# Side-chain replacements in a minibinder against a ribonuclease P protein

The surface covered by the binder on the ribonuclease P protein component from Planctomycetia combined a largely nonpolar patch, where a helix lies beside several strands, with a rim rich in arginine and lysine. All structures and binding effects described here were computed, and none was tested at the bench.

Target sequence: MNSGQHQKFSSACRIRDPRDFSRAYDSGFRAGDGYLLIFASLNGTDQTRVGLSVSRKHGGAVQRNRRKRLLREAARRCRPLLPPGLDLVLIPRQREDFTLGDFCRSLPDLARRLARRMSRPANRDGKSPSDS

Starting minibinder, 94 residues: DDELDEELTKLLKKLFKAFFLYLEESNGDGGDPSDEFYREFAERVLKELKKNRKKLRKKFAKALKSGSSDDLEDFIDDFFDLFEEAYDEVAKRR

Backbone model:
């Protein structure tokens, strides 16, 4: 049924309000690896939205546009794997050797880790013994 | 006007905080520069923000009015560019 879908990434799936970007930054929920840093917040809907924050430090506007293109493609491909209801701000690391595959591995892994932490009550048992 | 400036100032403070968190994640924790480096960096950023205030305010208003993801990301990118340039300038003197 959806096998022919090209993992479309419409404007409805992108963050459009500066205050929602700000909320993700201020949330206290972030996760990162060697390729990507993600700030996340709950958006009160069942749709996950993505925003990009990419500097021109690695080759000016041309490289910034290339990184944005790769990140949007990764988000498009990974959309079925992303937890619902999140605003995700994606910030690529300062690397020269990244690929689409790197972002496609990092994005869903980091997003799932964030979703698990955001759903966990802080005081569920207060003194959880065993391990964390 | 004053309302817009207040919203811009609140956002700028949060973006500045977010950039520090980004630096800490990038550097791992143990190899961070001195407190004086961060003081110099913050002073440089504030100087550049004052210098570019009218341009940044215009882009912020455009992003709010248009509701466009591209306009928003363009505005956000300019801030991170400014912060990275300030960071590099202070780091280069070390």
């Amino acid at each position: 049924m959806n096998s022919g879908q090209h993992q479309k990434f419409s404007s409805a799936c992108r963050i459009r309000d500066p205050r929602d970007f700000s909320r993700a930054y201020d949330s206290g929920f972030r996760a990162g690896d060697g390729y990507l840093l993600i700030f996340a917040s709950l958006n009160g809907t069942d749709q996950t939205r993505v925003g990009l924050s990419v500097s021109r430090k690695h080759g000016g506007a041309v490289q910034r546009n290339r990184r944005k293109r790769l990140l949007r493609e990764a988000a498009r491909r990974c959309r079925p794997l992303l937890p619902p209801g999140l605003d995700l701000v994606l910030i690529p690391r300062q690397r020269e050797d990244f690929t689409l595959g790197d972002f496609c591995r990092s994005l869903p892994d980091l997003a799932r880790r964030l979703a698990r932490r955001m759903s966990r009550p802080a005081n569920r048992d207060g003194k959880s013994p065993s391990d964390s | 006007d004053d309302e817009l400036d207040e919203e811009l100032t609140k956002l700028l403070k949060k973006l500045f905080k977010a950039f520090f968190l980004y630096l800490e994640e990038s550097n791992g924790d143990g190899g961070d520069p001195s407190d004086e480096f961060y003081r110099e960096f913050a002073e440089r950023v504030l100087k550049e923000l004052k210098k570019n205030r009218k341009k940044l305010r215009k882009k912020f208003a455009k992003a709010l009015k248009s509701g466009s993801s591209d306009d928003l990301e363009d505005f956000i990118d300019d801030f991170f560019d400014l912060f990275e340039e300030a960071y590099d300038e202070v780091a280069k003197r070390r």

Helix 1 of the starting binder ran past target Ser22, Tyr25 and Asp26 toward the strand residues Leu37, Phe39 and Ile91, while helix 2 met target Pro18. Helix 3 crossed target Phe21 and presented acidic side chains to the basic rim. Each variant was made from, and compared with, the best design up to that point, called the template.

(1) Valine in place of binder Glu73 made the modelled interaction much weaker. From helix 3, the glutamate had formed salt bridges with target Arg14, Lys68 and Arg72, rested against Phe21 and Leu52, and hydrogen-bonded to the Leu52 backbone. The variant could not be placed reliably on the target, plausibly because a short, nonpolar side chain satisfies neither the charges nor the backbone.

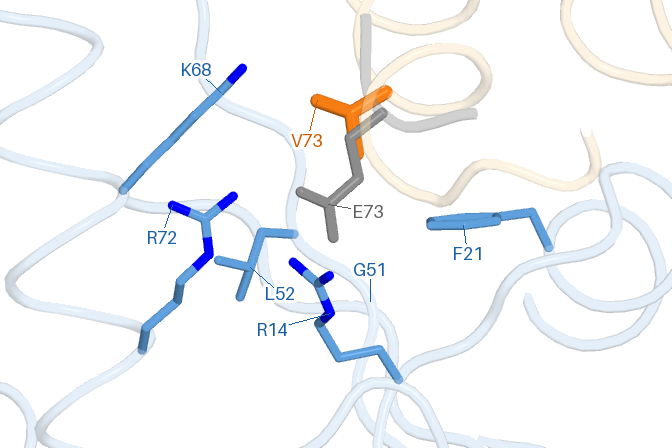
Valine (orange) in place of binder Glu73 (gray), with target Arg14, Phe21, Leu52, Lys68 and Arg72 (blue). The close-ups each come from a single predicted structure, whose polar contacts are dashed; some don't hold up in repeat predictions, and the text doesn't count them.

(2) Histidine in place of binder Glu7, aspartate in place of Leu64, isoleucine in place of Leu72 and tyrosine in place of Glu73 were together strongly disfavored by the calculation. The leucines had both covered target Pro18, whereas Glu7 had only grazed target Arg19. No dependable binding arrangement emerged, and the loss of the Glu73 salt bridges could not be separated from the other changes.

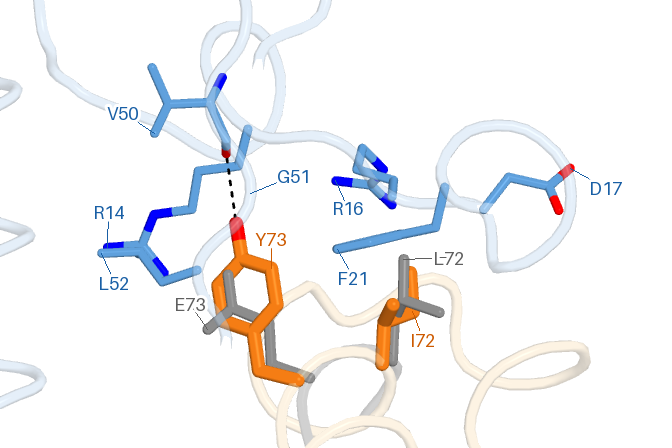
Tyrosine in place of binder Glu73 and isoleucine in place of Leu72, near target Arg14, Arg16, Phe21 and Leu52.

(3) Methionine in place of binder Glu73 was expected to hurt binding severely, and the binder's position became uncertain. Methionine is long and flexible enough to imitate the glutamate's packing against target Phe21 and Leu52, so the missing carboxylate was the likelier cause.

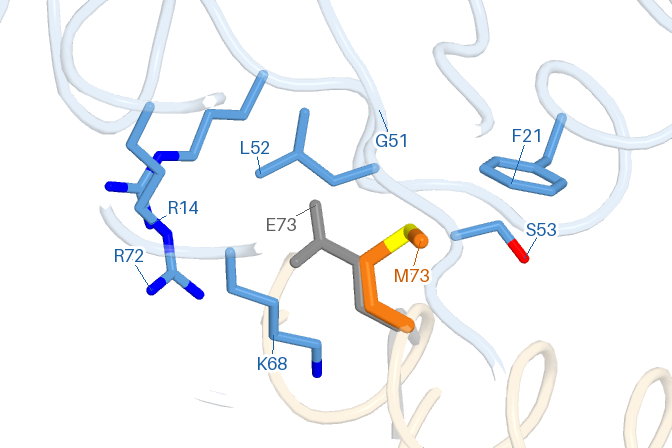
Methionine in place of binder Glu73, with target Arg14, Phe21, Leu52, Lys68 and Arg72.

(4) With alanine in place of binder Leu21, lysine in place of Glu25, valine in place of Leu72 and aspartate in place of Glu73, the modelled interaction became weaker. Leu21 had lain against target Arg30 and Phe39, and Glu25 had paired with target Arg30 and Arg93, which would tend to repel lysine. Aspartate kept the charge at position 73 but shortened its reach. The complex was too uncertain to show new contacts, and no single replacement could be blamed.

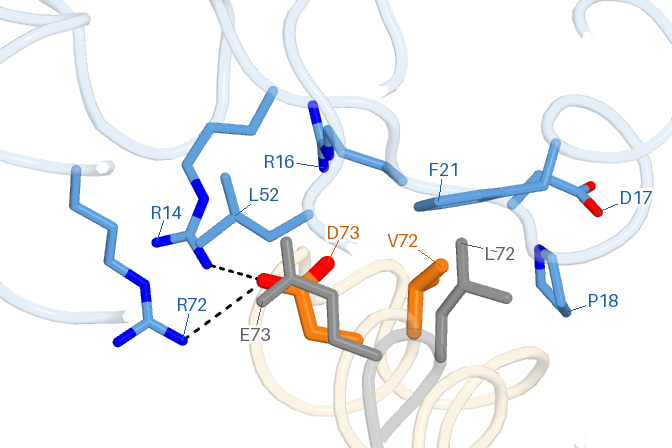
Aspartate in place of binder Glu73 and valine in place of Leu72, near target Arg14, Pro18, Phe21 and Arg72.

(5) Lysine in place of binder Ser69, aspartate in place of Glu73, phenylalanine in place of Ile76 and lysine in place of Glu84 greatly weakened the modelled interaction. Ser69 had hydrogen-bonded to the backbone of target Ile15, and Glu84 to target Ser55 and Gln94. Adding positive charge opposite a basic rim may have contributed, although the variant gave no trustworthy placement from which to judge.

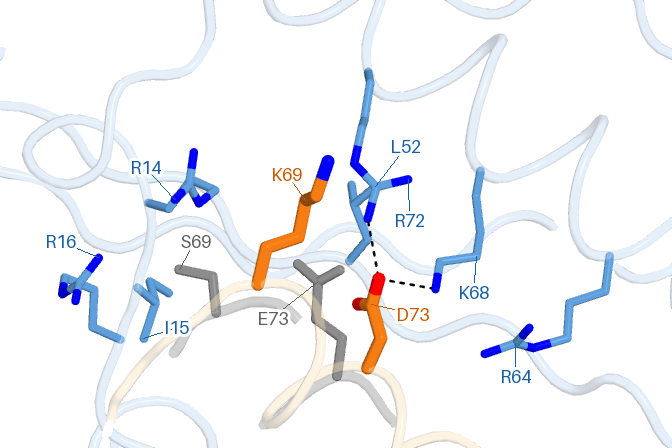
Aspartate in place of binder Glu73 and lysine in place of Ser69, near target Arg14, Ile15, Lys68 and Arg72.

(6) Phenylalanine in place of binder Ile76, on its own, was favored by the calculation. The isoleucine in helix 3 had contacted target Phe21 and Ser53; the ring reached Pro18, Phe21 and Tyr25, suggesting better coverage of the nonpolar patch. Binder Phe19 also met target Tyr25, although the salt bridge from binder Lys17 to target Asp26 disappeared. This variant became the template.

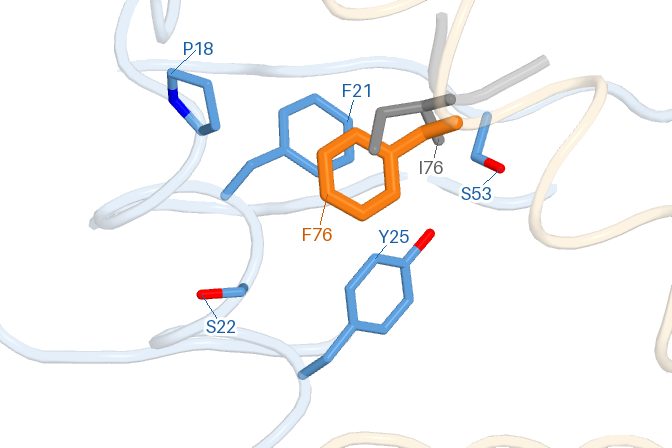
Phenylalanine in place of binder Ile76, with target Pro18, Phe21, Ser22, Tyr25 and Ser53.

(7) Glycine in place of binder Ala18 was expected to hurt binding. The alanine had brushed target Tyr25 and Phe39, and glycine kept only the marginal contact with Phe39. Elsewhere, binder Asp81 lost its salt bridge with target Arg56. Glycine may have loosened helix 1 in this setting, but the local contacts explained little.

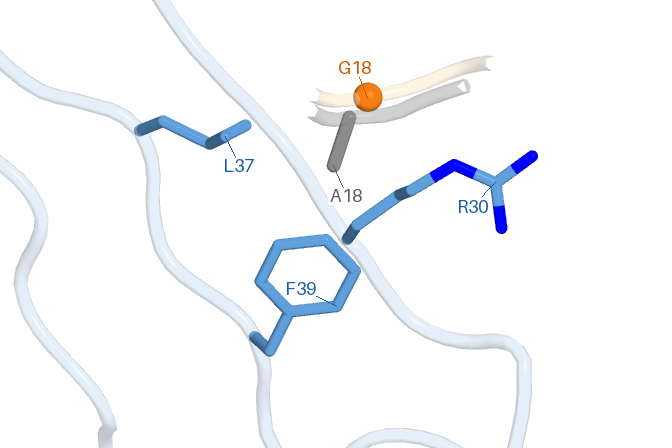
Glycine in place of binder Ala18, with the old binder overlaid on the new pose near target Arg30, Leu37 and Phe39.

(8) Leucine in place of binder Glu48 left the modelled interaction essentially unchanged. Neither side chain at this helix 2 position made lasting contact with the target. Despite small rearrangements elsewhere, including a salt bridge from binder Asp81 to target Arg64, the template was retained.

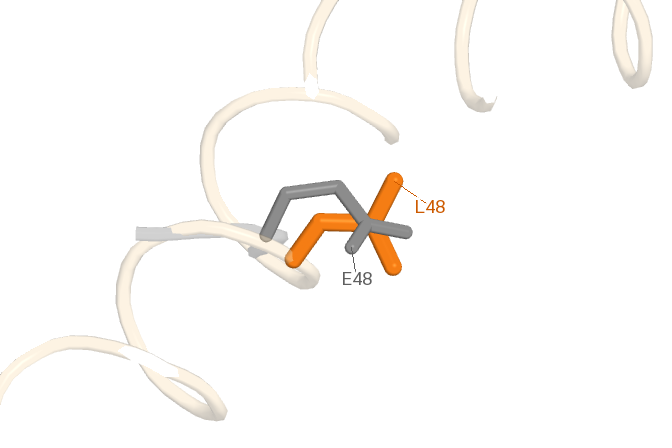
Leucine in place of binder Glu48, with no target residue near enough to be drawn.

(9) The calculation strongly disfavored glycine in place of binder Glu73. In this template the glutamate had bridged to target Arg14 and Arg72 and bonded to the Leu52 backbone. Removing the side chain gave up the means of making those contacts, and no credible complex was obtained.

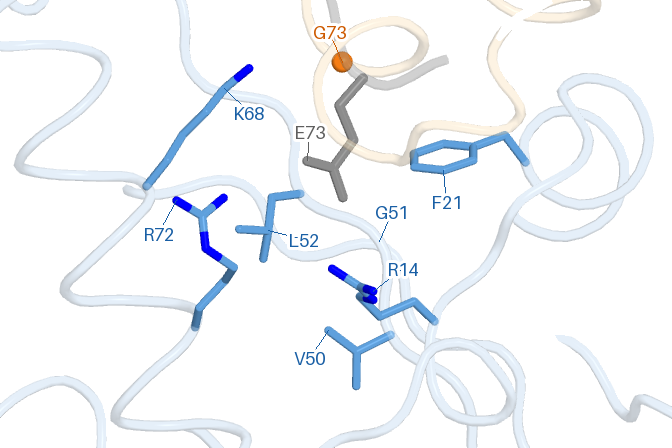
Glycine in place of binder Glu73, with target Arg14, Phe21, Leu52, Lys68 and Arg72.

(10) Proline in place of binder Glu73 made the modelled interaction far weaker, leaving the binding geometry unresolved. Proline offers no charge to target Arg14 or Arg72, and its ring, which removes a backbone hydrogen-bond donor, may also have disturbed helix 3.

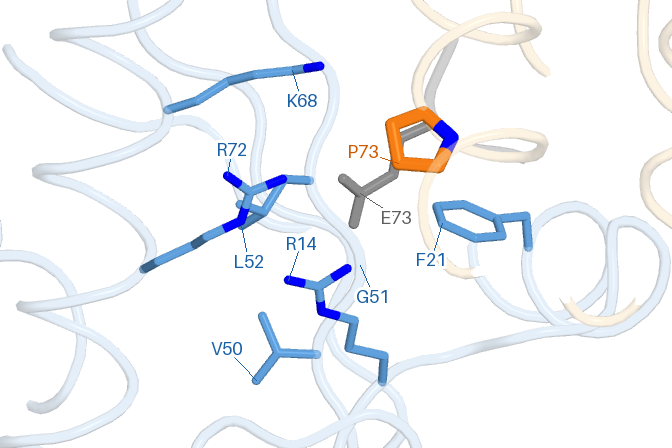
Proline in place of binder Glu73, with target Arg14, Phe21, Leu52, Lys68 and Arg72.

(11) Valine in place of binder Leu11, glycine in place of Ala18, alanine in place of Leu72 and tryptophan in place of Phe79 were together expected to help binding. Val11 met target Arg19, and Trp79 reached target Tyr25, whereas Phe79 had made no persistent contact. The smaller Ala72 gave up target Ile15 and Asp17 but kept Arg16, Pro18 and Phe21. The new packing may have outweighed any cost of Gly18, which had been unfavorable alone, but individual effects were not isolated. All four replacements were carried forward.

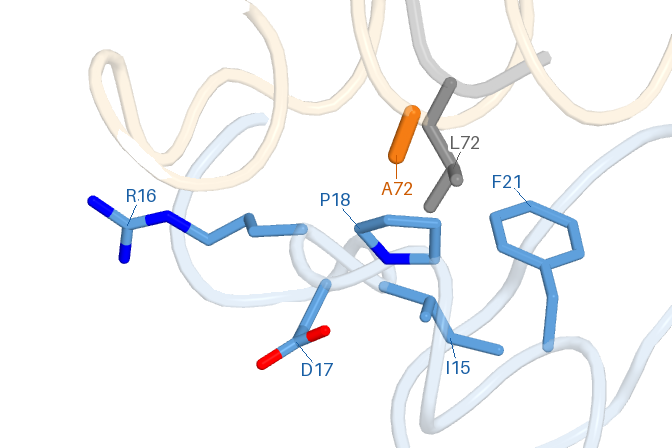
Alanine in place of binder Leu72, with target Ile15, Arg16, Asp17, Pro18 and Phe21.

(12) With serine in place of binder Leu15 and arginine in place of Lys17, the modelled interaction grew stronger. Ser15 stayed against target Tyr25 but left Ser22, and Arg17 did not preserve the salt bridge to target Asp26. These losses in helix 1 did not explain the gain. Neighbouring side chains may have settled more closely, since binder Phe19 regained target Tyr25 and binder Phe76 picked up target Pro18 and Ser22. Both replacements entered the template.

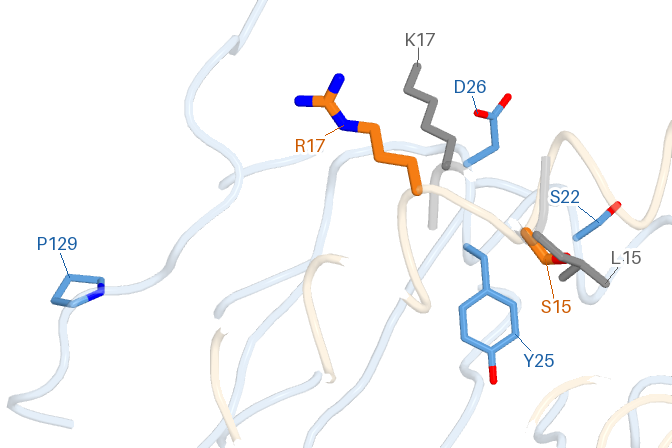
Serine in place of binder Leu15 and arginine in place of Lys17, near target Ser22, Tyr25 and Asp26.

(13) Tyrosine in place of binder Glu25, asparagine in place of both Leu64 and Asp88, and proline in place of Phe76 were heavily disfavored by the calculation. The binder shifted on the target. Tyr25 of the binder lay against target Arg30 and Phe39, but the salt bridges from positions 25 and 88 to target Arg93 and Lys57, respectively, were lost. Asn64 and Pro76 left the nonpolar patch around target Pro18, and proline may have bent helix 3. Any of these changes could have contributed.

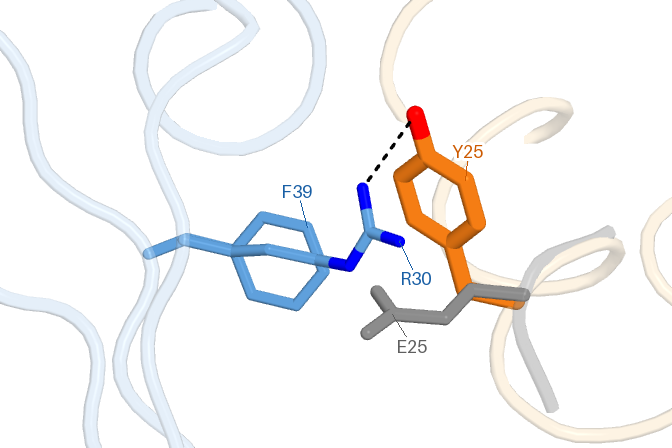
Tyrosine in place of binder Glu25, with the old binder overlaid on the new pose near target Arg30 and Phe39.

(14) Methionine in place of binder Leu64 made no appreciable difference to predicted binding. It preserved the helix 2 contact with target Pro18 and extended to Arg19. Either nonpolar side chain apparently covered the proline adequately, and leucine remained.

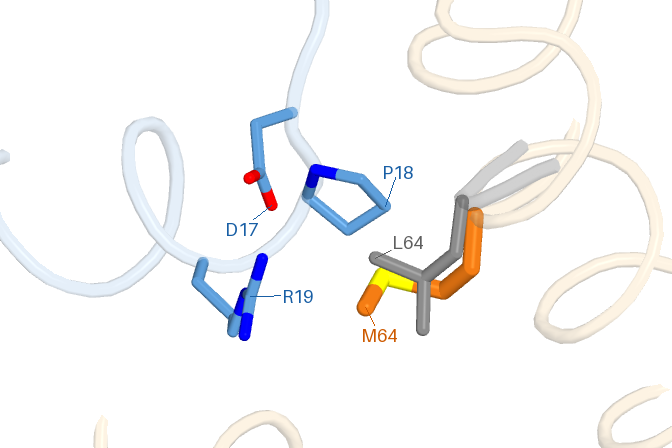
Methionine in place of binder Leu64, with target Asp17, Pro18 and Arg19.

(15) Arginine in place of binder Tyr22 strengthened the modelled interaction. From helix 1 it maintained the tyrosine's packing against target Leu37, Phe39 and Ile91 while adding hydrogen bonds to target Tyr25 and Ser53. Its aliphatic stem probably suited the nonpolar strand surface while its tip reached polar partners, making a positive charge acceptable on this basic target. The replacement was kept.

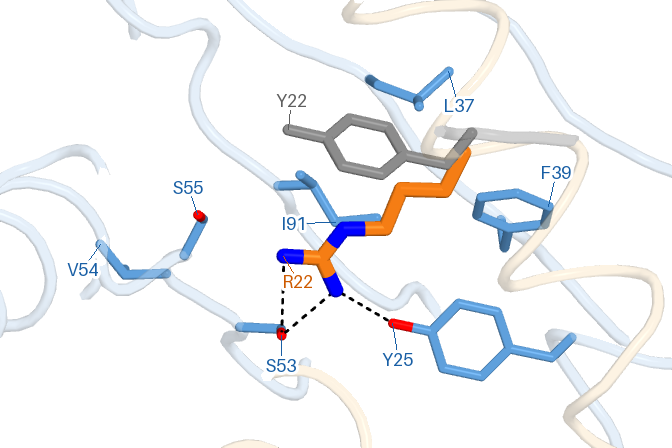
Arginine in place of binder Tyr22, with target Tyr25, Leu37, Phe39, Ser53 and Ile91.

(16) The calculation was indifferent to aspartate in place of binder Glu25. The shorter acid retained the salt bridge with target Arg93 and the contact with Leu37 but no longer paired with Arg30, suggesting that this last pairing added little. The template kept glutamate.

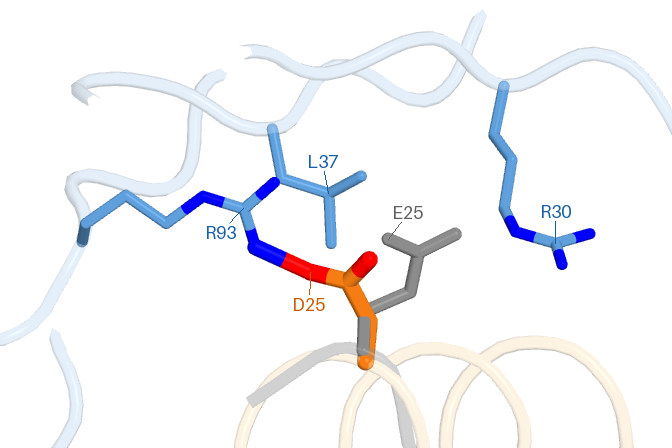
Aspartate in place of binder Glu25, with target Arg30, Leu37 and Arg93.

(17) Glutamate in place of binder Val11, asparagine in place of Arg22, arginine in place of Asp77 and lysine in place of Phe80 were expected to hurt binding greatly. Asn22 lost the arginine's hydrogen bonds and touched only target Phe39. Whereas Asp77 had engaged target Ser53 and Lys68, Arg77 sat near the like charges of target Arg56 and Arg64. Repulsion and lost bonds probably outweighed the new contacts of Glu11 with target Ser22 and of Lys80 with target Tyr25 and Ile91, though each replacement's share was unknown.

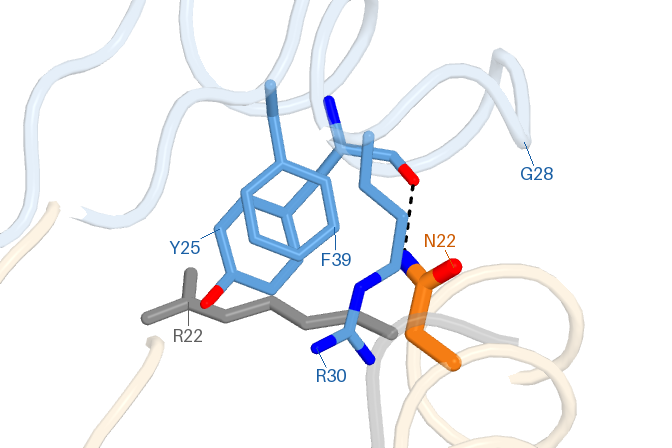
Asparagine in place of binder Arg22, with the old binder overlaid on the new pose near target Tyr25, Arg30 and Phe39.

(18) With leucine in place of binder Phe76, the modelled interaction stayed about the same. Leucine held target Pro18 and Phe21 while releasing Ser22 and Tyr25. An aromatic ring therefore seemed unnecessary here, and reaching Pro18, which the original isoleucine had not, may have mattered more. Phenylalanine was retained.

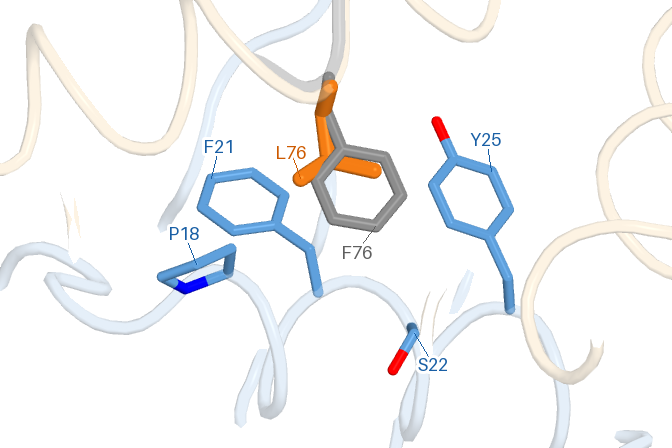
Leucine in place of binder Phe76, with target Pro18, Phe21, Ser22 and Tyr25.

The best design overall was variant 15, whose modelled interaction was far stronger than that of the starting binder and whose interface was predicted with confidence. It carried the replacements Val11, Ser15, Arg17, Gly18, Arg22, Ala72, Phe76 and Trp79.

Final sequence: DDELDEELTKVLKKSFRGFFLRLEESNGDGGDPSDEFYREFAERVLKELKKNRKKLRKKFAKALKSGSSDDAEDFFDDWFDLFEEAYDEVAKRR

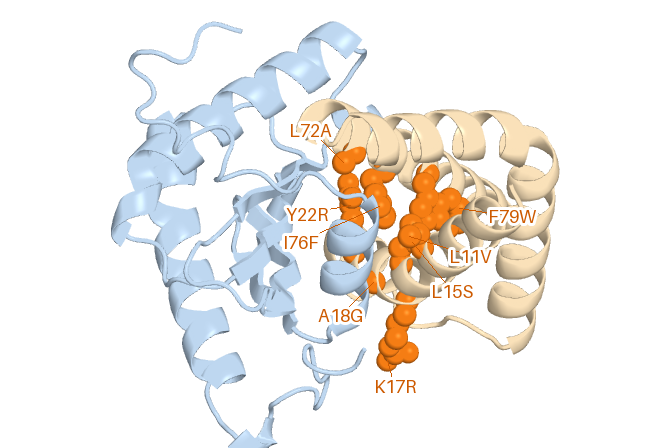
The whole final complex, with the target in pale blue, the binder in pale orange and side chains that differ from the start as orange spheres.

Against this target, the predictions favored an acidic face on binder helix 3. Glutamate at position 73, meeting target Arg14, Lys68, Arg72 and the Leu52 backbone, was the clearest requirement: every variant lacking it was disfavored, although aspartate was tried only alongside other replacements. Binder Asp70, Asp77, Asp81, Glu84, Glu85 and Asp88 continued the charge pairing along the rim.

Over the nonpolar patch, the calculation favored phenylalanine or leucine at binder position 76 and accepted leucine or methionine at 64. On helix 1 it preferred arginine at 22, which combined packing on the strands with hydrogen bonding, and accepted either acid at 25. Smaller residues at 11, 15, 18 and 72 were favored only within combinations. The predictions argued chiefly against removing the Glu73 carboxylate and, less directly because several replacements coincided, against proline within helix 3 or positive charges at binder positions 25, 69, 77 and 84, which face the target's arginines and lysines.